# Fitting a minibinder to a Pontibacter YceI family protein

This site on a YceI family protein from Pontibacter poses a mixed chemical problem. Greasy side chains lie among charged residues and exposed backbone, spread over helices, strands and loops. A binder must cover the nonpolar surface without stranding polar groups that would otherwise bond to water.

Target sequence: MKPLLVLLLTFSLCWQVSLGQQNMYTGNGQVTFSAGAPLDLIKGTSSEIKGSINPENGKVYFEIPVKSFQFANSLMQERFNDKYMQTDRHPKATFNGELTSFSQNSKEVTAYGTLTIHGVAKRRSIKGTLVKQGNSFVLQSLFVVSTKDHHINSPQLTSGFMAENIHVNLRLHLTPEYNPARMVTLYQKKKP

Starting 63-residue minibinder: MVSYEEFQRLAQTDPERALEAMDEFIEALENDPEFRRENPGIDLEDMKHGRKFYYNFHYGDND

A model of the two together, with the target as the first chain:
Amino acid sequence: MKPLLVLLLTFSLCWQVSLGQQNMYTGNGQVTFSAGAPLDLIKGTSSEIKGSINPENGKVYFEIPVKSFQFANSLMQERFNDKYMQTDRHPKATFNGELTSFSQNSKEVTAYGTLTIHGVAKRRSIKGTLVKQGNSFVLQSLFVVSTKDHHINSPQLTSGFMAENIHVNLRLHLTPEYNPARMVTLYQKKKP
Amino acid sequence: MVSYEEFQRLAQTDPERALEAMDEFIEALENDPEFRRENPGIDLEDMKHGRKFYYNFHYGDND
Repeated sequence: MKPLLVLLLTFSLCWQVSLGQQNMYTGNGQVTFSAGAPLDLIKGTSSEIKGSINPENGKVYFEIPVKSFQFANSLMQERFNDKYMQTDRHPKATFNGELTSFSQNSKEVTAYGTLTIHGVAKRRSIKGTLVKQGNSFVLQSLFVVSTKDHHINSPQLTSGFMAENIHVNLRLHLTPEYNPARMVTLYQKKKP
Repeated sequence: MVSYEEFQRLAQTDPERALEAMDEFIEALENDPEFRRENPGIDLEDMKHGRKFYYNFHYGDND
């Protein structure tokens, strides 16, 4: 009599489907950069940063349309887009990474991954805070980007240079995203 | 001389006036020992570097 073997096989399928689901938090925010420290002579702000995080597997992503950075002066805007960032050729700045530390009780996080700016990819760590706010997270980070590392204002592009550390301040408001695969888990029994 | 707050506004809106303000500040740092004593946290070489960076951003040849 083998009723137990049949029961184990059916529960094994439910367990595998449950392991395939991931909870995503996605959202928008603001990013500001400044250059020319200590005076912060050049500043740009974008409200079009998008991001996502999965607390279960630690994946972190954000992207910024580079043309979305706004300047108070239209000549600054034109020079940023055309002369320094070549936004038609390099339309987005992106980060793909994974959290190397994360705790449900800790607001401090570190992500290690690939930051791509101006078409140049660099591996790096980015520190920030991830704070739960109701059903949402607020992600904040202050980090530094070298113009030299990303070939911004390089010798082949200009007779002058803008070899500076760029201070980036970002904030993302991340809300839960529904995952349809989770409904399949509800209809399949877990083994006792 | 303009205040720090007015300078920050000029830096983002009016590069020519911002450069003039930076030049006046640099000249005072270079030529007035009492002004240097009144502004002890300000490094002259940092100000000159910032001016050069700012000028090159607005007027530099990137071709």

All structures and binding outcomes here are computer predictions, not measurements. Each round makes substitutions in the template, the best design so far, and is judged against it.

## 1. N62L

If we make N62L, do we lose predicted affinity? No, it is kept. In the binder's tail, N62 only grazes target R79, K83 and L157. Leucine rests against K83, and binder F57 gains a backbone hydrogen bond to target Y84, but without net benefit. The template stays.

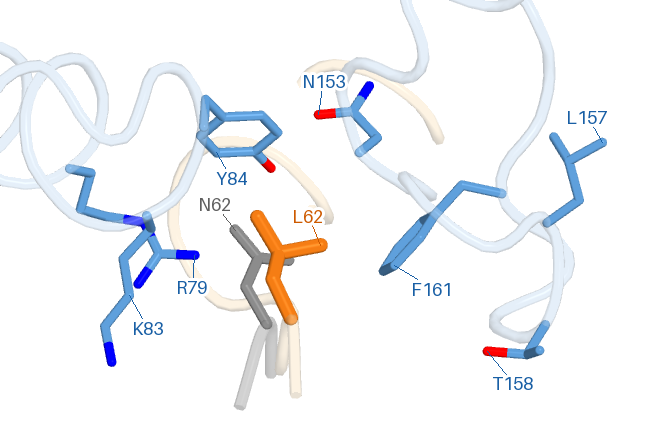
N62L near target R79, K83 and L157, with the old side chain gray, the new one orange and target residues blue. Only one of the repeated predictions is pictured each time, with dashes for its possible hydrogen bonds; the discussion ignores those that don't recur across predictions.

## 2. N62D

Does N62D bring stronger predicted binding? No, it matches the template, which is retained. Aspartate forms a salt bridge with target R79, while the binder's backbone gains hydrogen bonds to target K83 and Y84. Exposed charges are already well hydrated, which may explain why pairing them earns so little.

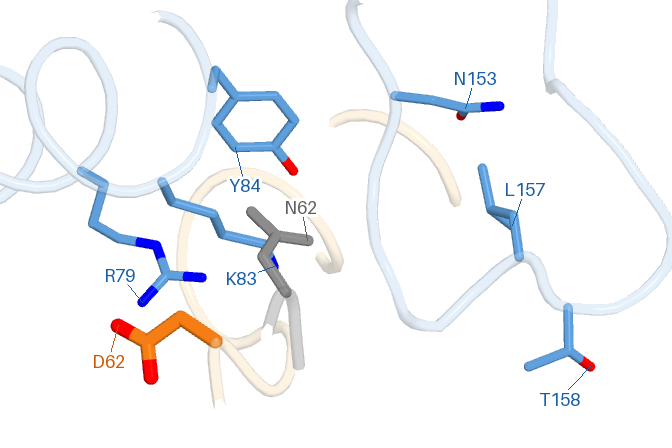
N62D near target R79 and K83.

## 3. D63M

Is D63M a favourable change for binding? It is predicted to be neutral, and is set aside. The binder's terminal aspartate brushes target L157, whereas methionine finds no lasting partner for its nonpolar side chain.

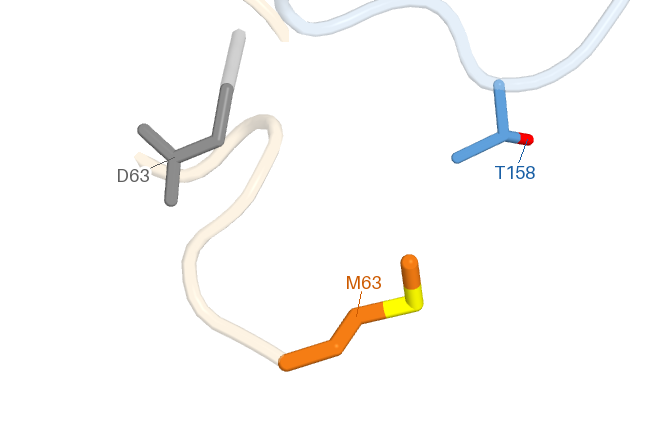
D63M near target T158, with the old binder laid onto the new pose.

## 4. T13F

What is the verdict on T13F? Unfavourable: predicted binding weakens, so threonine stays. T13, in the binder's first helix, hydrogen-bonds through its backbone to target N73. With phenylalanine, the binder cannot be placed reliably. A backbone bond needs no particular side chain, so the ring's bulk may be the problem.

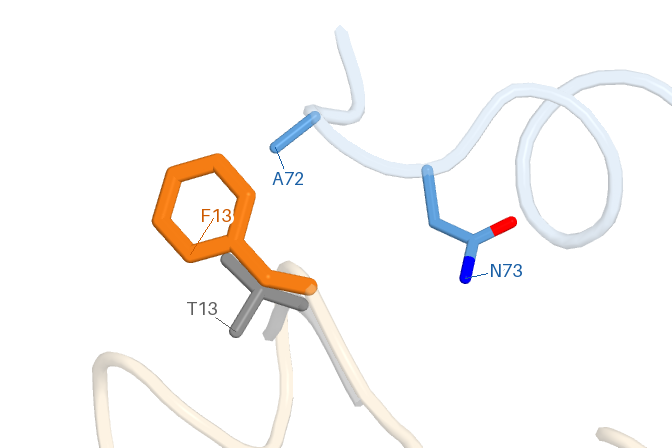
T13F beside target A72 and N73.

## 5. F57M+Y59R

Will the target be bound less tightly after F57M+Y59R? Yes, far less tightly in the prediction, and both are dropped. In the binder's fourth helix, F57 nestles against target I42, M76 and Y84, while Y59 just reaches target R79. The variant has no dependable bound arrangement. Losing the ring at 57 or putting a positive charge near R79 could each be responsible.

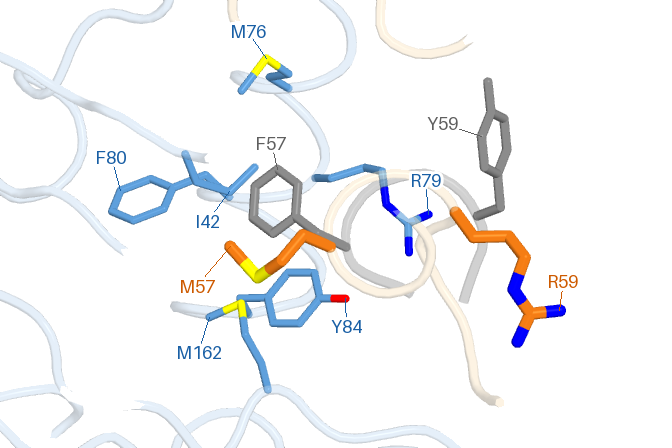
F57M+Y59R, laid onto the earlier design's pose, with target I42, M76, R79 and Y84.

## 6. M47I+D61L

Would M47I+D61L leave the binder binding any differently? Essentially no differently, by prediction, so the template stands. Isoleucine keeps methionine's contact with target L39 and adds P38. In the tail, leucine skims target L157, where aspartate had no regular partner. Lost backbone hydrogen bonds, from binder T13 to target N73 and binder H58 to target R79, may offset the added packing.

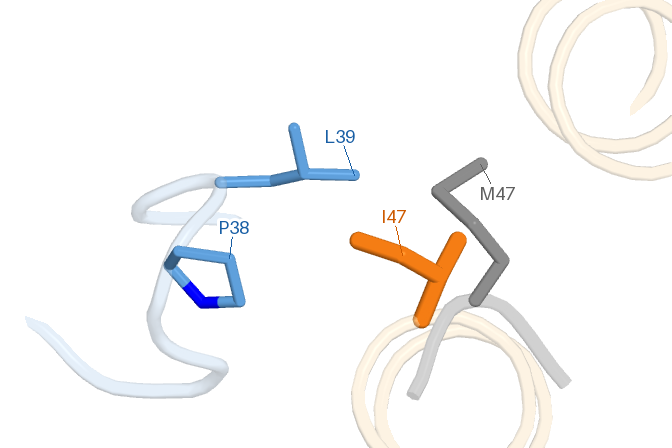
M47I beside target P38 and L39.

## 7. N62Q

If we make N62Q, does predicted affinity fall? No, it holds level, and the template is unchanged. The longer amide still only grazes target R79 and K83. Elsewhere, binder A11 meets target L41 and binder F57 hydrogen-bonds to target Y84. With nonpolar, acidic and amide replacements all alike, position 62 appears permissive.

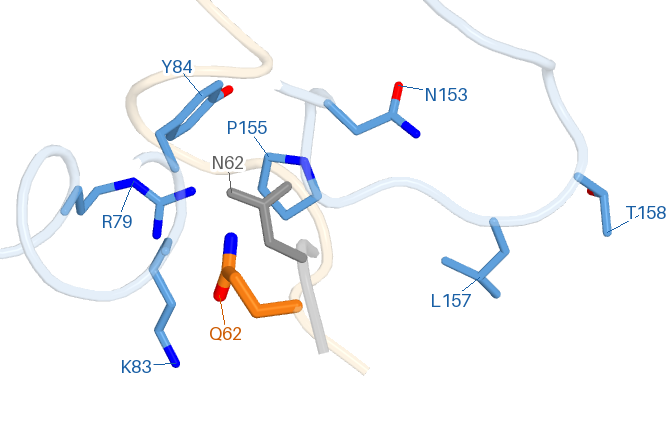
N62Q near target R79, K83 and L157.

## 8. F7W+K52E

Does F7W+K52E bring about stronger binding than the template's? Yes, stronger binding is predicted, and this becomes the template. In the first helix, tryptophan covers target L39 and L41, as phenylalanine did, with a larger ring. In the fourth, K52 had no stable partner, but glutamate lies against target L157 and T158 and hydrogen-bonds to T158's side chain and backbone. A carboxylate can accept hydrogen bonds, which lysine's ammonium cannot.

The binder also shifts. Its A11, D46 and H49 settle against target L41, P38 and F161 respectively, while its Q8 and Q12 lose hydrogen bonds to the backbone of target L39, D40 and K43. Neither substitution is tested alone, so the credit belongs to the pair.

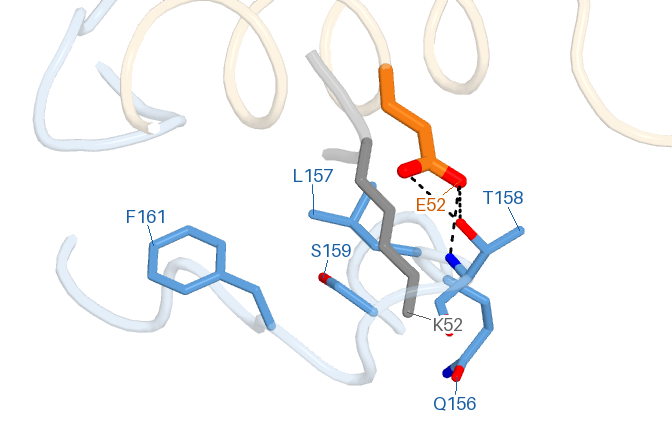
K52E beside target Q156, L157 and T158.

## 9. M22A

Is M22A favourable for binding the target? No, it is predicted to be unfavourable, so methionine remains. From the binder's second helix, M22 reaches target L41, a contact that alanine loses. The short side chain probably leaves a gap in the nonpolar packing there.

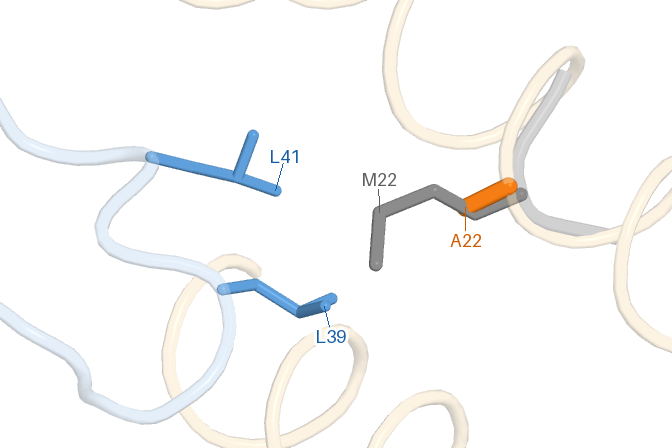
M22A near target L39 and L41.

## 10. D43L

What is the verdict on D43L? Neutral: predicted binding is unchanged, and so is the template. Neither aspartate nor leucine at this binder loop position holds a contact with the target, so the added hydrophobicity has no evident partner.

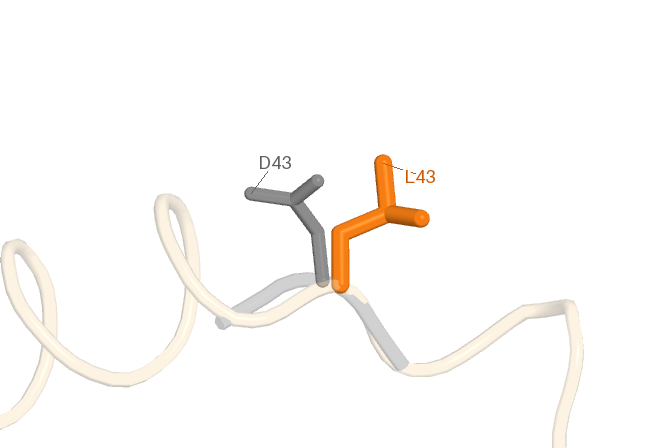
D43L, with no target residue close enough to be drawn.

## 11. H58F

Will the target be bound less tightly after H58F? No, more tightly in the model, and F58 joins the template. Histidine in the fourth helix lies against target M76. Phenylalanine covers both L75 and M76 and keeps the backbone hydrogen bond to target R79. A wholly nonpolar ring plausibly suits this greasy helix surface better.

Binder T13 and P15 also engage target N73, and binder F57 leans on R79, although binder N56 loses its backbone bond to that arginine.

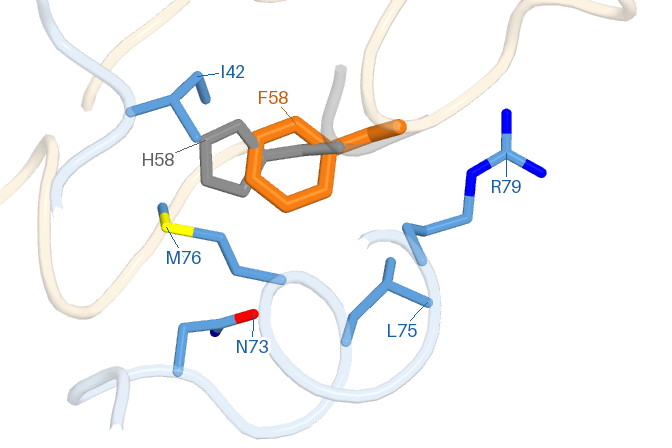
H58F beside target L75, M76 and R79.

## 12. A11T

Would A11T change how the binder holds the target? Yes, it is predicted to bind more strongly, and T11 is carried forward. Both residues touch target L41 from the first helix, but branched threonine may fill the space more snugly. Binder Q12 also regains its hydrogen bond to the backbone of target K43.

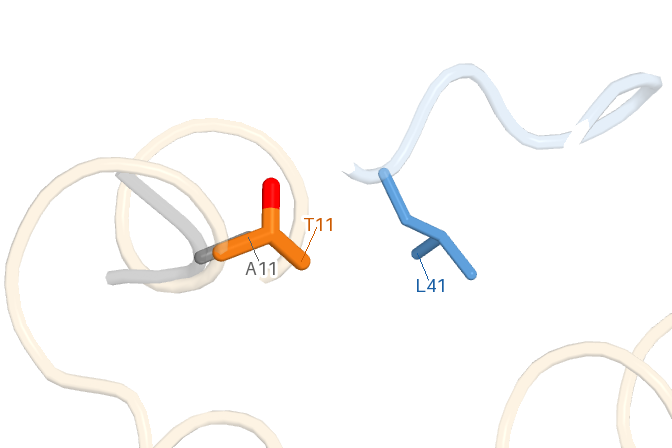
A11T beside target L41.

## 13. F57Q

If we make F57Q, do we lose affinity? Yes, predicted affinity falls steeply, so F57 stays. Its ring now sits among target I42, M76, R79, F80, Y84 and P155, and its backbone hydrogen-bonds to R79 and Y84. Glutamine leaves no trustworthy docking. This lone substitution isolates the importance of F57: a flexible, polar amide presumably cannot fill that largely hydrophobic pocket.

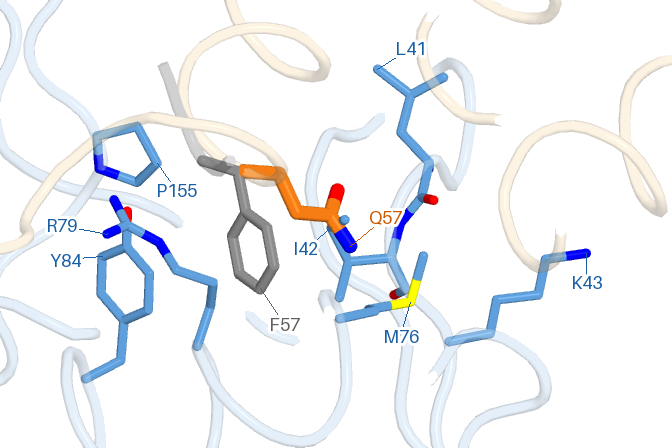
F57Q, laid onto the earlier design's pose, with target I42, M76, Y84 and P155.

## 14. F57Y+D61K

Does F57Y+D61K strengthen binding? No, predicted binding weakens greatly, and the pair is discarded. No reliable complex emerges. Tyrosine brings a hydroxyl to the pocket that F57 fills, while lysine replaces a tail aspartate that by now forms a salt bridge with target K83. A buried hydroxyl and charge repulsion are both plausible causes, and this round cannot separate them.

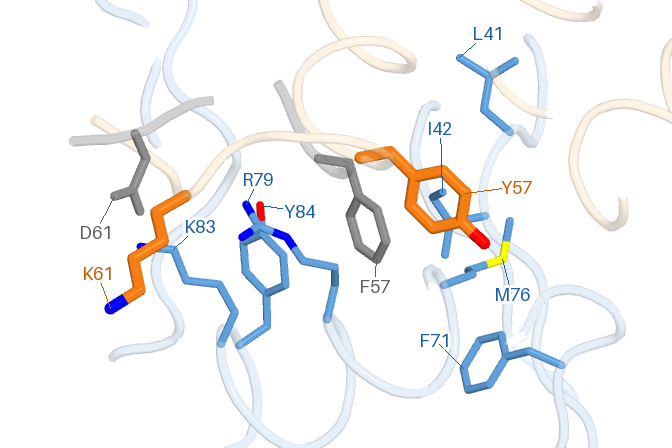
F57Y+D61K, laid onto the earlier design's pose, with target I42, M76, K83 and Y84.

## 15. F58Y

Is F58Y a favourable change? No, the prediction is unfavourable, and F58 is retained. Tyrosine keeps the contacts with target L75, M76 and R79 and adds N73. Binder N62 gains a hydrogen bond to target K83, but binder F57 no longer leans on R79. Since histidine also trails phenylalanine, a polar group on this ring seems unwelcome.

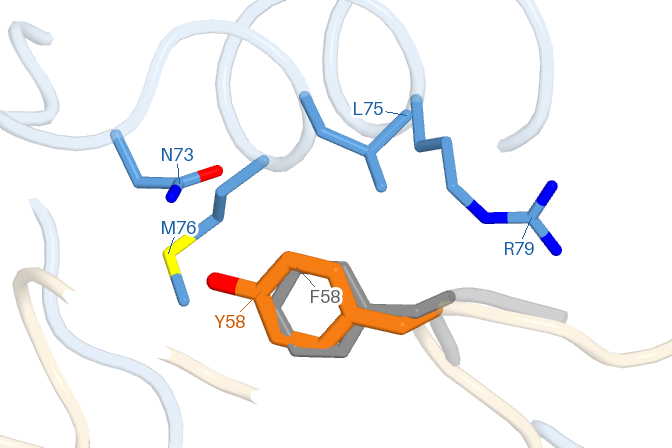
F58Y beside target N73, L75 and M76.

## 16. F53M

What is the verdict on F53M? Unfavourable, with weaker predicted binding, so the template stands. From the fourth helix, F53 covers target A35, G36, I42 and P155. Methionine trades A35 and G36 for L41, and binder Q12 loses its bond to target K43's backbone. A flat ring probably covers those small residues better than a flexible chain.

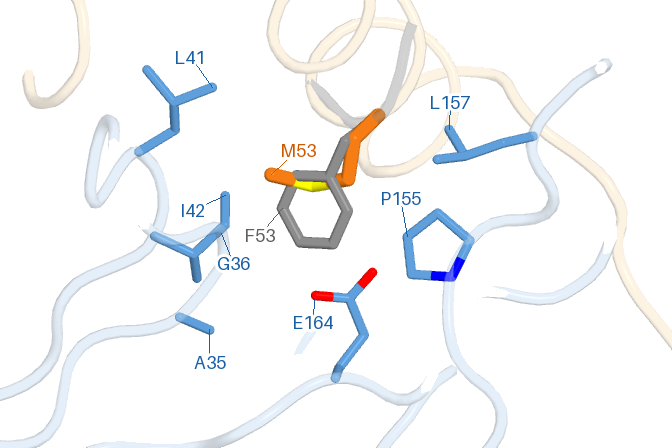
F53M among target A35, G36, L41, I42 and P155.

## 17. Q12M+Y59H

Will the target be bound less tightly after Q12M+Y59H? Yes, less tightly by prediction, and neither is kept. Binder Q12 rests on target K43 and hydrogen-bonds to the backbone of L41, K43 and N73. Methionine, lacking the amide, only brushes target A72, N73 and M76. At 59, tyrosine skims target L75 and R79, and histidine just R79. The lost hydrogen bonds are the likelier cause, though neither substitution is isolated.

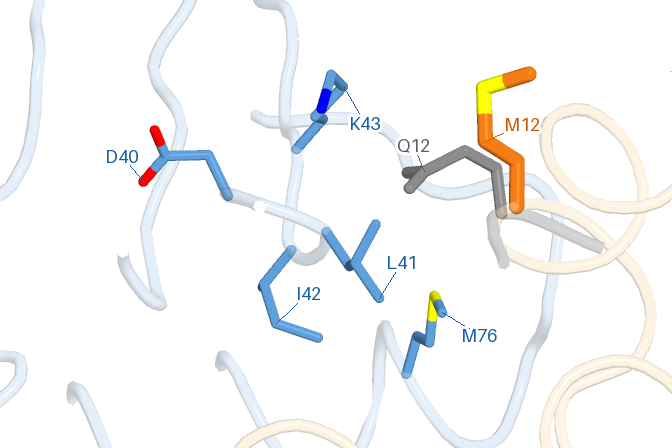
Q12M near target L41, K43 and M76.

## 18. G50Y

Would G50Y leave the binder binding any differently? Yes, more weakly in the model, so glycine stays. G50, in the fourth helix, scarcely reaches target L39 and L41, whereas tyrosine presses against both and P38. Binder Q12, H49 and F53 gain contacts with target D40, S159 and L41 respectively, while binder D46 leaves P38. These mostly added contacts do not explain the decline, though crowding is possible.

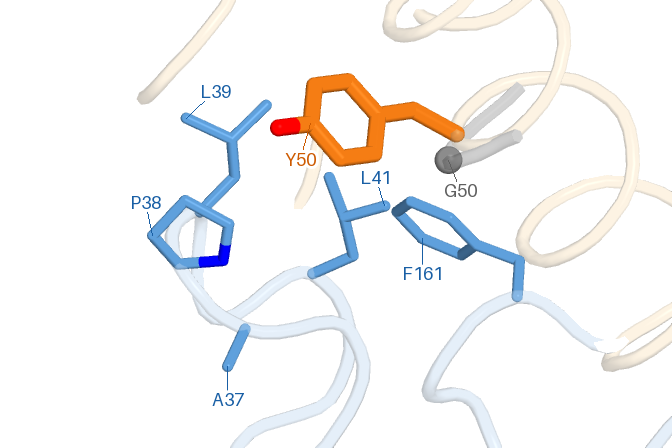
G50Y beside target P38, L39 and L41.

## The resulting design

The best design, from round 12, carries F7W+A11T+K52E+H58F. It is predicted to bind far better than the starting minibinder, with a confidently modelled interface.

Final sequence: MVSYEEWQRLTQTDPERALEAMDEFIEALENDPEFRRENPGIDLEDMKHGREFYYNFFYGDND

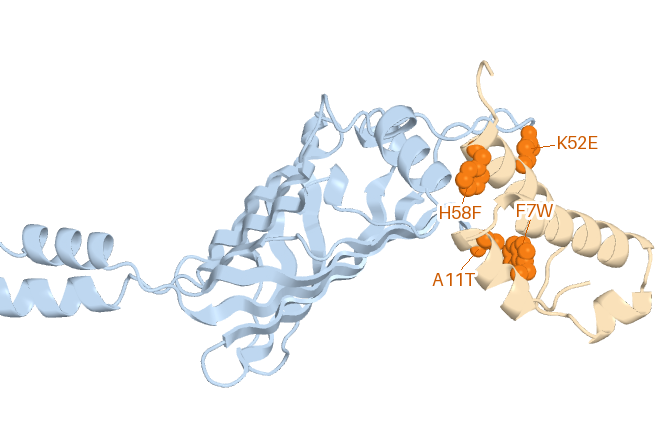
The final complex, with the target pale blue, the binder pale orange and side chains that differ from the start as orange spheres.

## What this target wants

The predictions favour a cluster of nonpolar rings on the binder's fourth helix: F53 over target A35, G36 and I42, F57 in the pocket including M76, F80 and Y84, and F58 against L75 and M76. Around target L39 and L41, they favour close packing from binder W7 and T11, and methionine over alanine at 22.

Polar groups appear useful where they have specific partners, with binder Q12 addressing the backbone of target L41 and K43, and binder E52 addressing target T158. The evidence for W7, E52 and Q12 comes only from paired substitutions.

The predictions argue against replacing F57, polar rings at 58, methionine at 53 and bulky aromatics at 13 or 50. The substitutions tried at binder 43, 62 and 63 offer no modelled gain, even when one adds a salt bridge.